Fitting an antibody Fv to an Arm DNA-binding domain

This site posed a mixed chemical problem: exposed aromatic and aliphatic side chains lay among lysines, arginines and small polar groups, so a binder had to cover greasy surface while accommodating charge. The target was an Arm DNA-binding domain-containing protein from Enterobacteriaceae. All structures and binding effects described here came from computation, and none was measured.

Target sequence: MSRAMNKLSDTLLRKLHGKPAEKNTFYSDGGNLSVKYLTSGKLTWYFTYRAGTGRETRPERIKLGSYPDLSLKAAREKAAQCRTWLAD

Starting Fv: VH: EVQLQQSGPELVQPGASVKISCKTSGYLFPFLEMHWVKQSHGKSLEWIGGIDVLNEKTSYKQSFKDKATLTVDKSSSTAYMELNSLTSEDSAVYYCATNGLEYWGQGTLVTVSA VL: DILLTQSPAILSVSPGERVSFSCRASQSVKVDLHWFQQRINGSPRLLIEYASSSLSGIPSRFSGSGSGTDFTLTINSVESEDIADYYCQQDKSSPLTFGSGTKLEIK

Backbone model:
Amino acid sequence: MSRAMNKLSDTLLRKLHGKPAEKNTFYSDGGNLSVKYLTSGKLTWYFTYRAGTGRETRPERIKLGSYPDLSLKAAREKAAQCRTWLAD
Amino acid sequence: EVQLQQSGPELVQPGASVKISCKTSGYLFPFLEMHWVKQSHGKSLEWIGGIDVLNEKTSYKQSFKDKATLTVDKSSSTAYMELNSLTSEDSAVYYCATNGLEYWGQGTLVTVSA
Amino acid sequence: DILLTQSPAILSVSPGERVSFSCRASQSVKVDLHWFQQRINGSPRLLIEYASSSLSGIPSRFSGSGSGTDFTLTINSVESEDIADYYCQQDKSSPLTFGSGTKLEIK
């Protein structure tokens, strides 16, 4: 019933940060928050939401920032604000 | 995909001020960072500053701290840059751009007449 | 401030040729180096983020490489629509800075 949230950890992010990915990969945290792990070793935060109406909705992404400048905690806070705004 | 629409060209006299607008079409304006960039004719791009829309916290390149003022109006999804005490060195195209400079406005030409 | 030095100032090539744009930073920016295209009378367009990651919709002929202080943008086979100025930009340190640009001309 409940959607899984808070799947990422600071331990995982510290392990990945600075090490080149084999390919650009998204890791989901839940709550529409994910981190994109790049072949450059960079970690960038995205919030994914649906834009449009009816059957014409499509997923869109907005970049929130980069780890570690935007911490896991701060990224979660931004995602929560985004979800609240969209529910309005 | 965020679309940014800037206000039209300005022809102004030295000493005047100008306020450039940058209206967004996205739903998530409060969660954007808005950056402003100057491009003088035939020259490179120069970052002026940025504003975190939600908390309205600004940062400026030191050379622009007394020249530019960045503000936002959340209700209209519009960012603004005011340039004061204009001189001929301020004649340029000015751009707004979002987080990571990913989406750009079309630019606003400011011409300061002699 | 981190100075970005682009070379050469002008590249003039024939369609189909491979070209490379150089950007050198005055101190390490690690991978926080991005590439922009600006066509005449157009706005800058982000092509490559974080040295090597192409944005959605960017033609595969564009690629980026490098880290630290030396970075390269490459177009494998130049097309006429690639006529533009190309800029590198760093956001490792405030203030954000841009290189002086390289103009690509097609013969």

Numbering runs sequentially along each chain. In the starting model, the heavy chain's CDR-H1 loop lay across the target's strand residues Y49 and I62 and the helix bearing W85. The light chain met the region around target K42.

The first candidate was light S52N, at a CDR-L2 serine that only grazed target T39 and S40. Its predicted affinity increased greatly, and it became the current lead. The asparagine hydrogen-bonded to target T39, and neighbouring light S53 gained a hydrogen bond to target N24. The amide probably fitted this polar loop better.

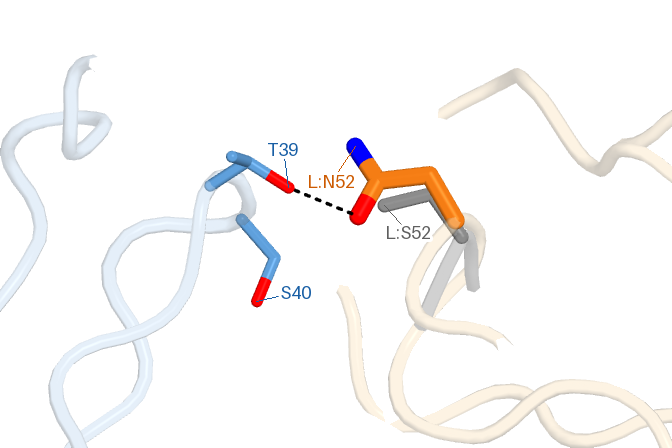
Light S52N beside target T39 and S40, with the old side chain gray, the new one orange and target residues blue. In every panel, a dashed line is a polar contact in that particular model; a bond that most other predictions lack is treated as absent in the text.

Next came heavy L28N, F31H and D52N with light S53T. Heavy L28 had packed against target F47, Y49, I62 and L86, and heavy F31 against Q81, C82 and W85. Heavy D52 had brushed target K78, and light S53 had bonded to N24. Predicted binding deteriorated relative to the current lead. Heavy N28 merely skimmed target Y49, heavy H31 held no stable contact, and light T53 traded the hydrogen bond for packing on target L38. Lost hydrophobic cover was a plausible cause, though no swap was isolated.

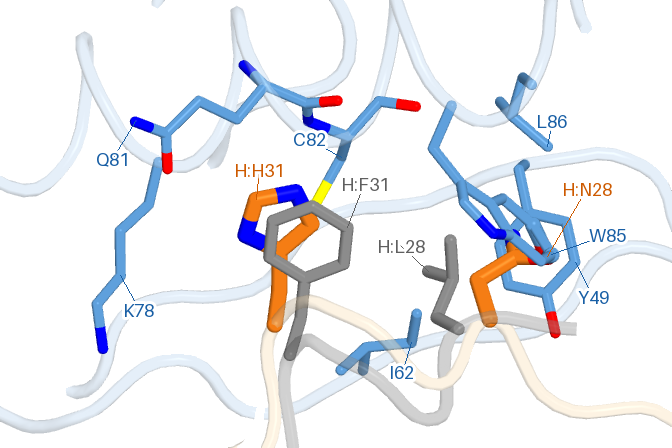
Heavy L28N and F31H with target Y49, I62, K78, Q81, C82, W85 and L86.

Light N52R replaced the asparagine bonded to target T39. This variant was predicted to engage the target far less strongly than the current lead. No reliable pose emerged, but a long cation may have fitted poorly near the target's lysines.

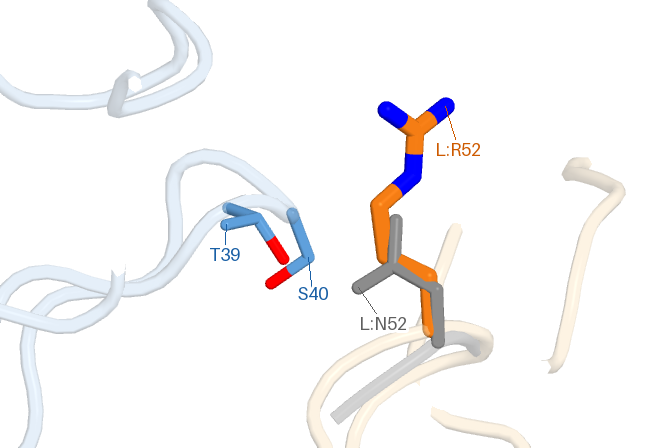
Light N52R beside target T39 and S40.

Heavy P30M, D52W and L54Q altered a proline resting on target W85 and CDR-H2 residues at the fringes of target K78 and Q81. The model flagged this candidate as probably looser than the current lead. The methionine still covered target W85, while the other new residues made only glancing contact. Heavy F31 shifted toward target F47, Y49 and I62, and heavy Y27 lost its backbone hydrogen bond to W85, suggesting a disturbed CDR-H1.

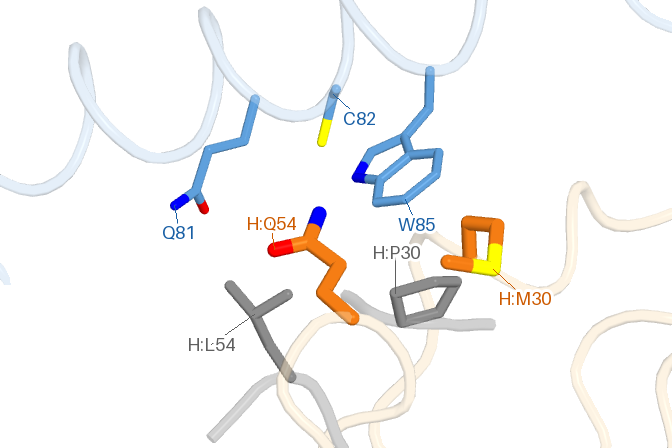
Heavy P30M and L54Q near target Q81, C82 and W85.

Light Y50G removed a ring that lay against target L38, K42 and T44 and hydrogen-bonded to S66. Predicted recognition was much poorer. The complex could not be modelled with confidence, probably because glycine left that strand surface uncovered.

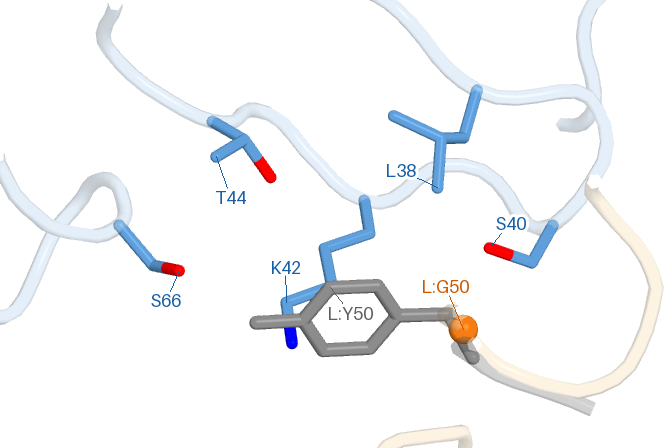
Light Y50G with target L38, S40, K42, T44 and S66.

Heavy L28Y enlarged the leucine nestled among target F47, Y49, I62 and L86. Predicted affinity was roughly maintained, and the current lead stayed. The tyrosine packed only on target Y49, and light E49 lost its salt bridge to K63. New contacts, including heavy L54 on target W85 and a hydrogen bond from light Y50 to K63, may have compensated.

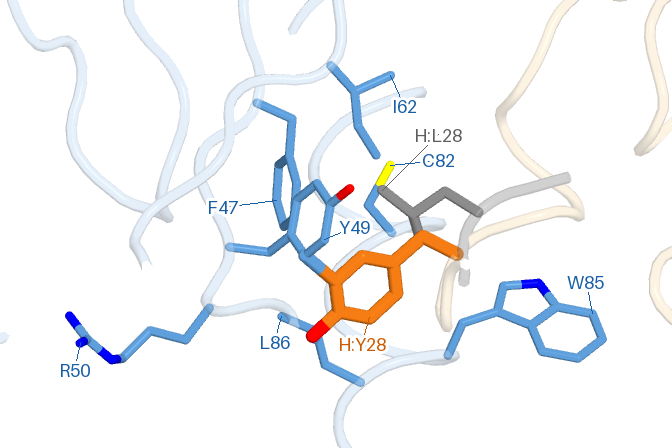
Heavy L28Y among target F47, Y49, I62, W85 and L86.

Heavy Y27L and E102M were combined with light D32E and E49K. Heavy Y27 had packed on target Y49 and A51 and bonded to G52 and W85, while heavy E102 had no regular partner. Light D32 and E49 had formed salt bridges with target K42 and K63, respectively. Computed binding deteriorated sharply. The pose changed, and none of the new residues kept a stable contact. Losing the ring and reversing a charge that had faced lysine were both plausible causes.

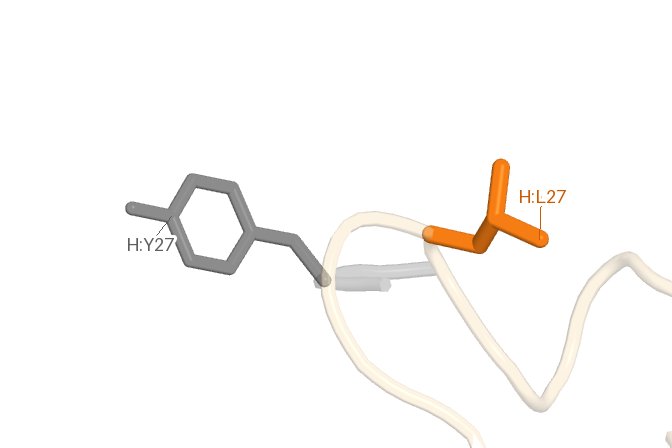
Heavy Y27L, with the earlier binder superposed on this candidate's pose and no target residue near enough to draw.

Heavy L32Y and L54S came with light S54L. Heavy L32 had packed on target I62, heavy L54 had grazed Q81, and light S54 had no lasting contact. The variant was predicted to engage the target more strongly and became the current lead. The tyrosine kept the packing on target I62, and neither new residue at position 54 held a contact. The larger ring may have helped, but the contacts did not establish why.

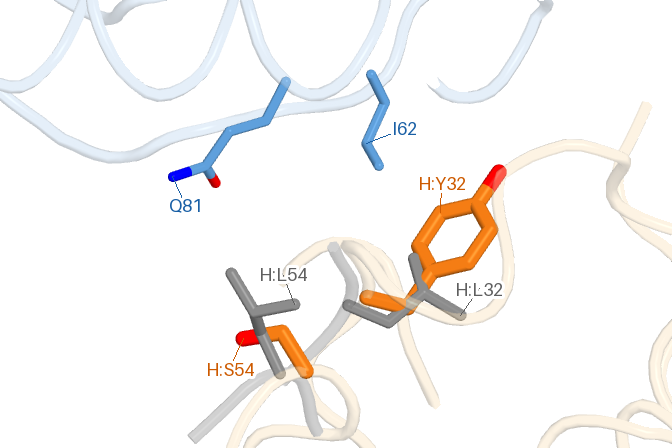
Heavy L32Y and L54S with target I62 and Q81.

Light D32E, now alone, lengthened the acid paired with target K42. It was flagged in the model as probably looser than the current lead. The salt bridge survived, so contacts did not explain the loss. The more flexible glutamate may have cost more to hold in place.

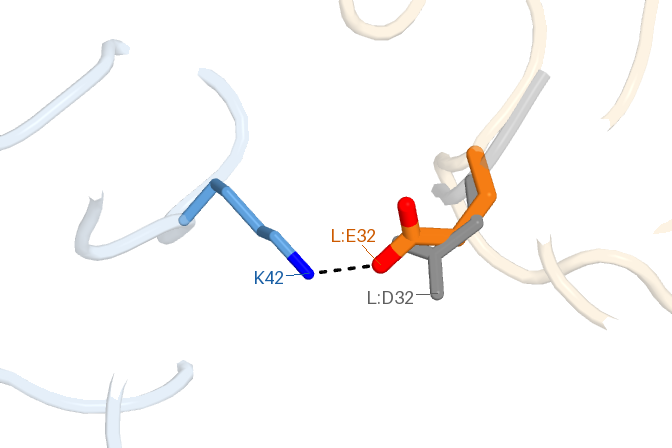
Light D32E facing target K42.

Heavy D52E and V53I, with light L55A and K92Y, changed residues that had no consistent target contact. Predicted recognition was better, and this became the current lead. The replacements made no consistent contact either, so any effect on loop shape or overall charge remained conjecture.

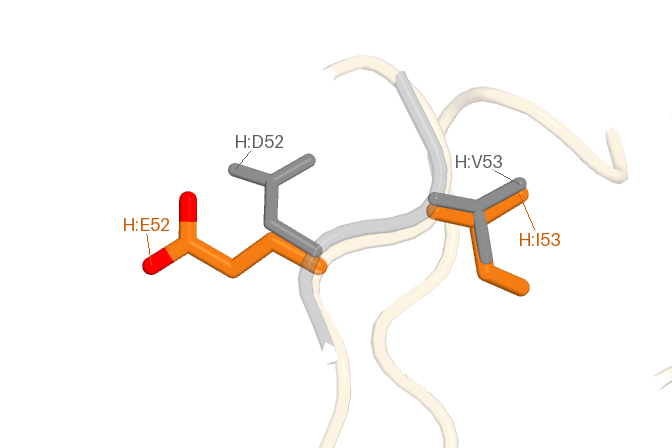
Heavy D52E and V53I, with no target residue near enough to draw.

Heavy G26V, L28V and Y103V followed. The glycine had skimmed target E60, the leucine had sat among F47, Y49, I62, C82 and L86, and the tyrosine had no stable partner. Predicted affinity decreased greatly. Heavy V28 packed only on target Y49 and W85, and the other valines held no contact. Since tyrosine at 28 had also shed contacts without a predicted penalty, branched side chains distorting the loop may have mattered too.

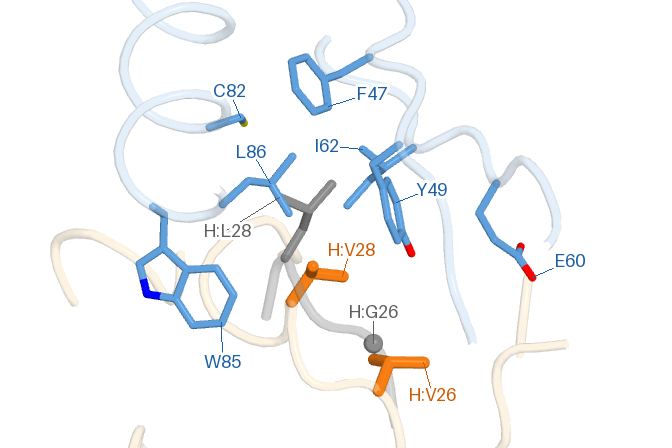
Heavy L28V and G26V with target F47, Y49, E60, I62, W85 and L86.

Heavy F31T and Y32W were joined by light N52L. Heavy F31 had covered target Q81, C82 and W85, and light N52 had bonded to T39. Heavy Y32 had packed on target I62 and, in the current lead's model, hydrogen-bonded to E60. Predicted binding deteriorated severely. No trustworthy pose was found, and with both chains' contacts altered, no single swap could be blamed.

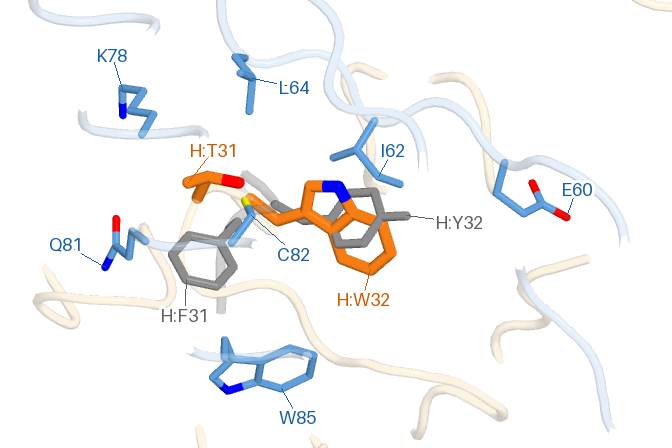
Heavy F31T and Y32W with target E60, I62, Q81, C82 and W85.

Heavy E33D came with light N52S and A55L. Of the old residues, only the asparagine had a regular partner, target T39. The variant was expected to engage the target less strongly than the current lead. The serine also bonded to target T39, and heavy Y32 gained a bond to Y49, so contacts left the decline unexplained. It did agree with the earlier preference for asparagine over serine.

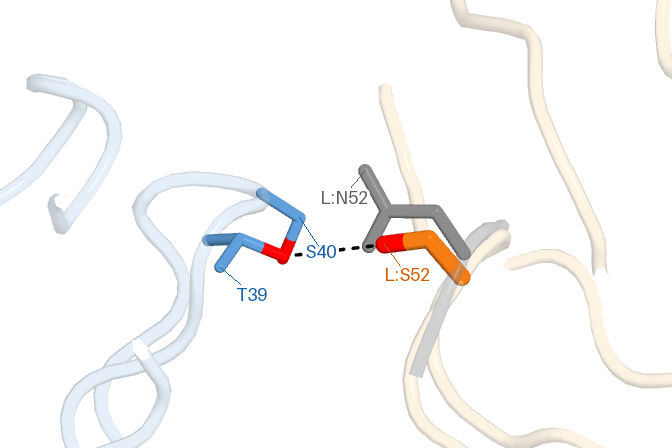
Light N52S beside target T39 and S40.

Heavy Y32F removed the hydroxyl from the ring that bonded to target E60 and packed on I62. The prediction flagged it as probably looser. Phenylalanine kept the packing but lost the hydrogen bond, and light Y50 lost contact with target T44. This lone swap suggested that the hydroxyl contributed.

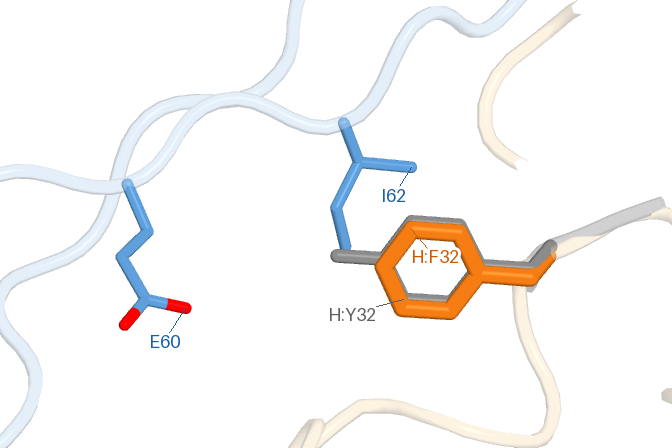
Heavy Y32F with target E60 and I62.

Heavy L28M and Y32V were combined with light Y50W and N52Q. The old heavy residues had met the target's I62 cluster and E60, and the light ones had met L38, K42, T44 and T39. Predicted recognition was much poorer. The methionine packed widely and the glutamine bonded to target T39, but the valine missed E60, the tryptophan missed T44, and heavy Y27 lost its bond to W85. The added contacts apparently could not offset those losses.

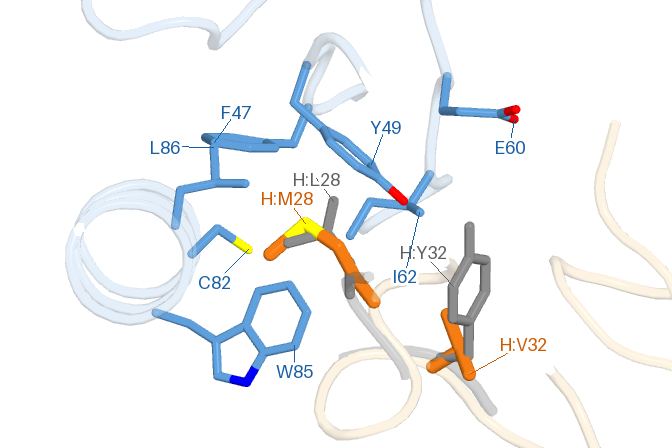
Heavy L28M and Y32V among target F47, Y49, E60, I62, W85 and L86.

Heavy Y32D put an acid in place of the ring that met target E60 and I62. Predicted affinity decreased greatly. The aspartate held no contact, heavy Y27 lost its bond to target W85, and heavy L28 lost F47 and L86. Repulsion from target E60 and lost packing probably unseated the loop.

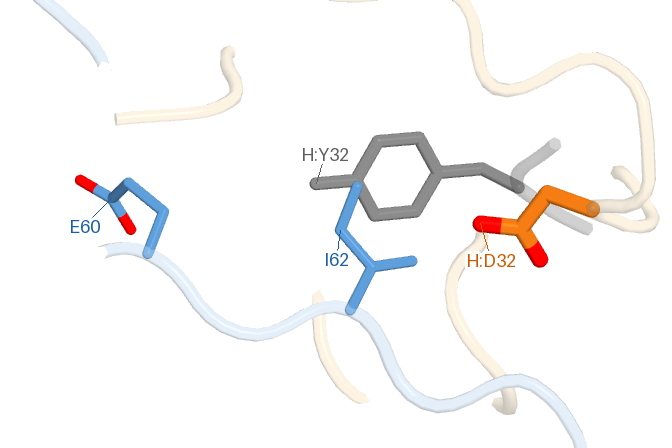
Heavy Y32D with target E60 and I62.

Heavy E33D and S54L, both at positions without stable contacts, accompanied light N52S at the partner of target T39. Computed binding deteriorated sharply. The serine bonded to target T39, the leucine brushed Q81, and light S53 packed on L38. These small changes did not explain so large a loss.

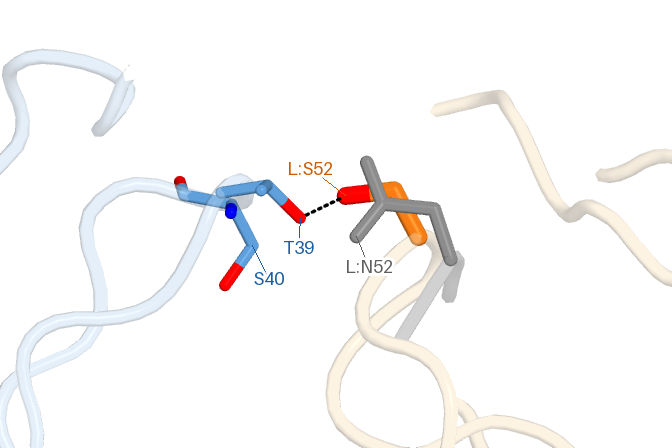
Light N52S with target T39 and S40.

The best design overall carried heavy L32Y, D52E, V53I and L54S with light S52N, S54L, L55A and K92Y. It was predicted to bind far better than the start, with a confidently modelled interface.

Final Fv: VH: EVQLQQSGPELVQPGASVKISCKTSGYLFPFYEMHWVKQSHGKSLEWIGGIEISNEKTSYKQSFKDKATLTVDKSSSTAYMELNSLTSEDSAVYYCATNGLEYWGQGTLVTVSA VL: DILLTQSPAILSVSPGERVSFSCRASQSVKVDLHWFQQRINGSPRLLIEYANSLASGIPSRFSGSGSGTDFTLTINSVESEDIADYYCQQDYSSPLTFGSGTKLEIK

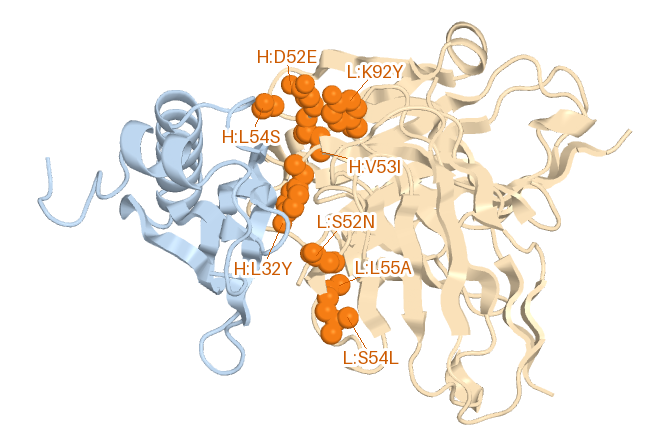
The whole final complex, with the target pale blue, the binder pale orange and side chains that differ from the start as orange spheres.

For this target, the predictions favored hydrophobic cover from CDR-H1: heavy Y27 on target Y49 and A51, heavy L28 among F47, Y49, I62 and L86, and heavy P30 and F31 against the W85 helix. Tyrosine was tolerated at heavy 28. Heavy 32 did best as tyrosine, offering a ring to target I62 and a hydroxyl to E60. Heavy N99 bonded to the target backbone at R61 and K63, but was never varied.

On the light chain, the predictions favored Y50 over target L38, K42 and T44, and the compact amide of N52 at T39, with light S53 bonding to N24. Acids faced the lysines: light D32, preferred to glutamate, met target K42, and light E49 met K36 and K63. The clearest swaps to avoid were glycine at light 50, arginine at light 52, and aspartate or phenylalanine at heavy 32. Small or polar residues at heavy 28 and 31 and lysine at light 49 also looked unfavorable, though they were tested only in combination.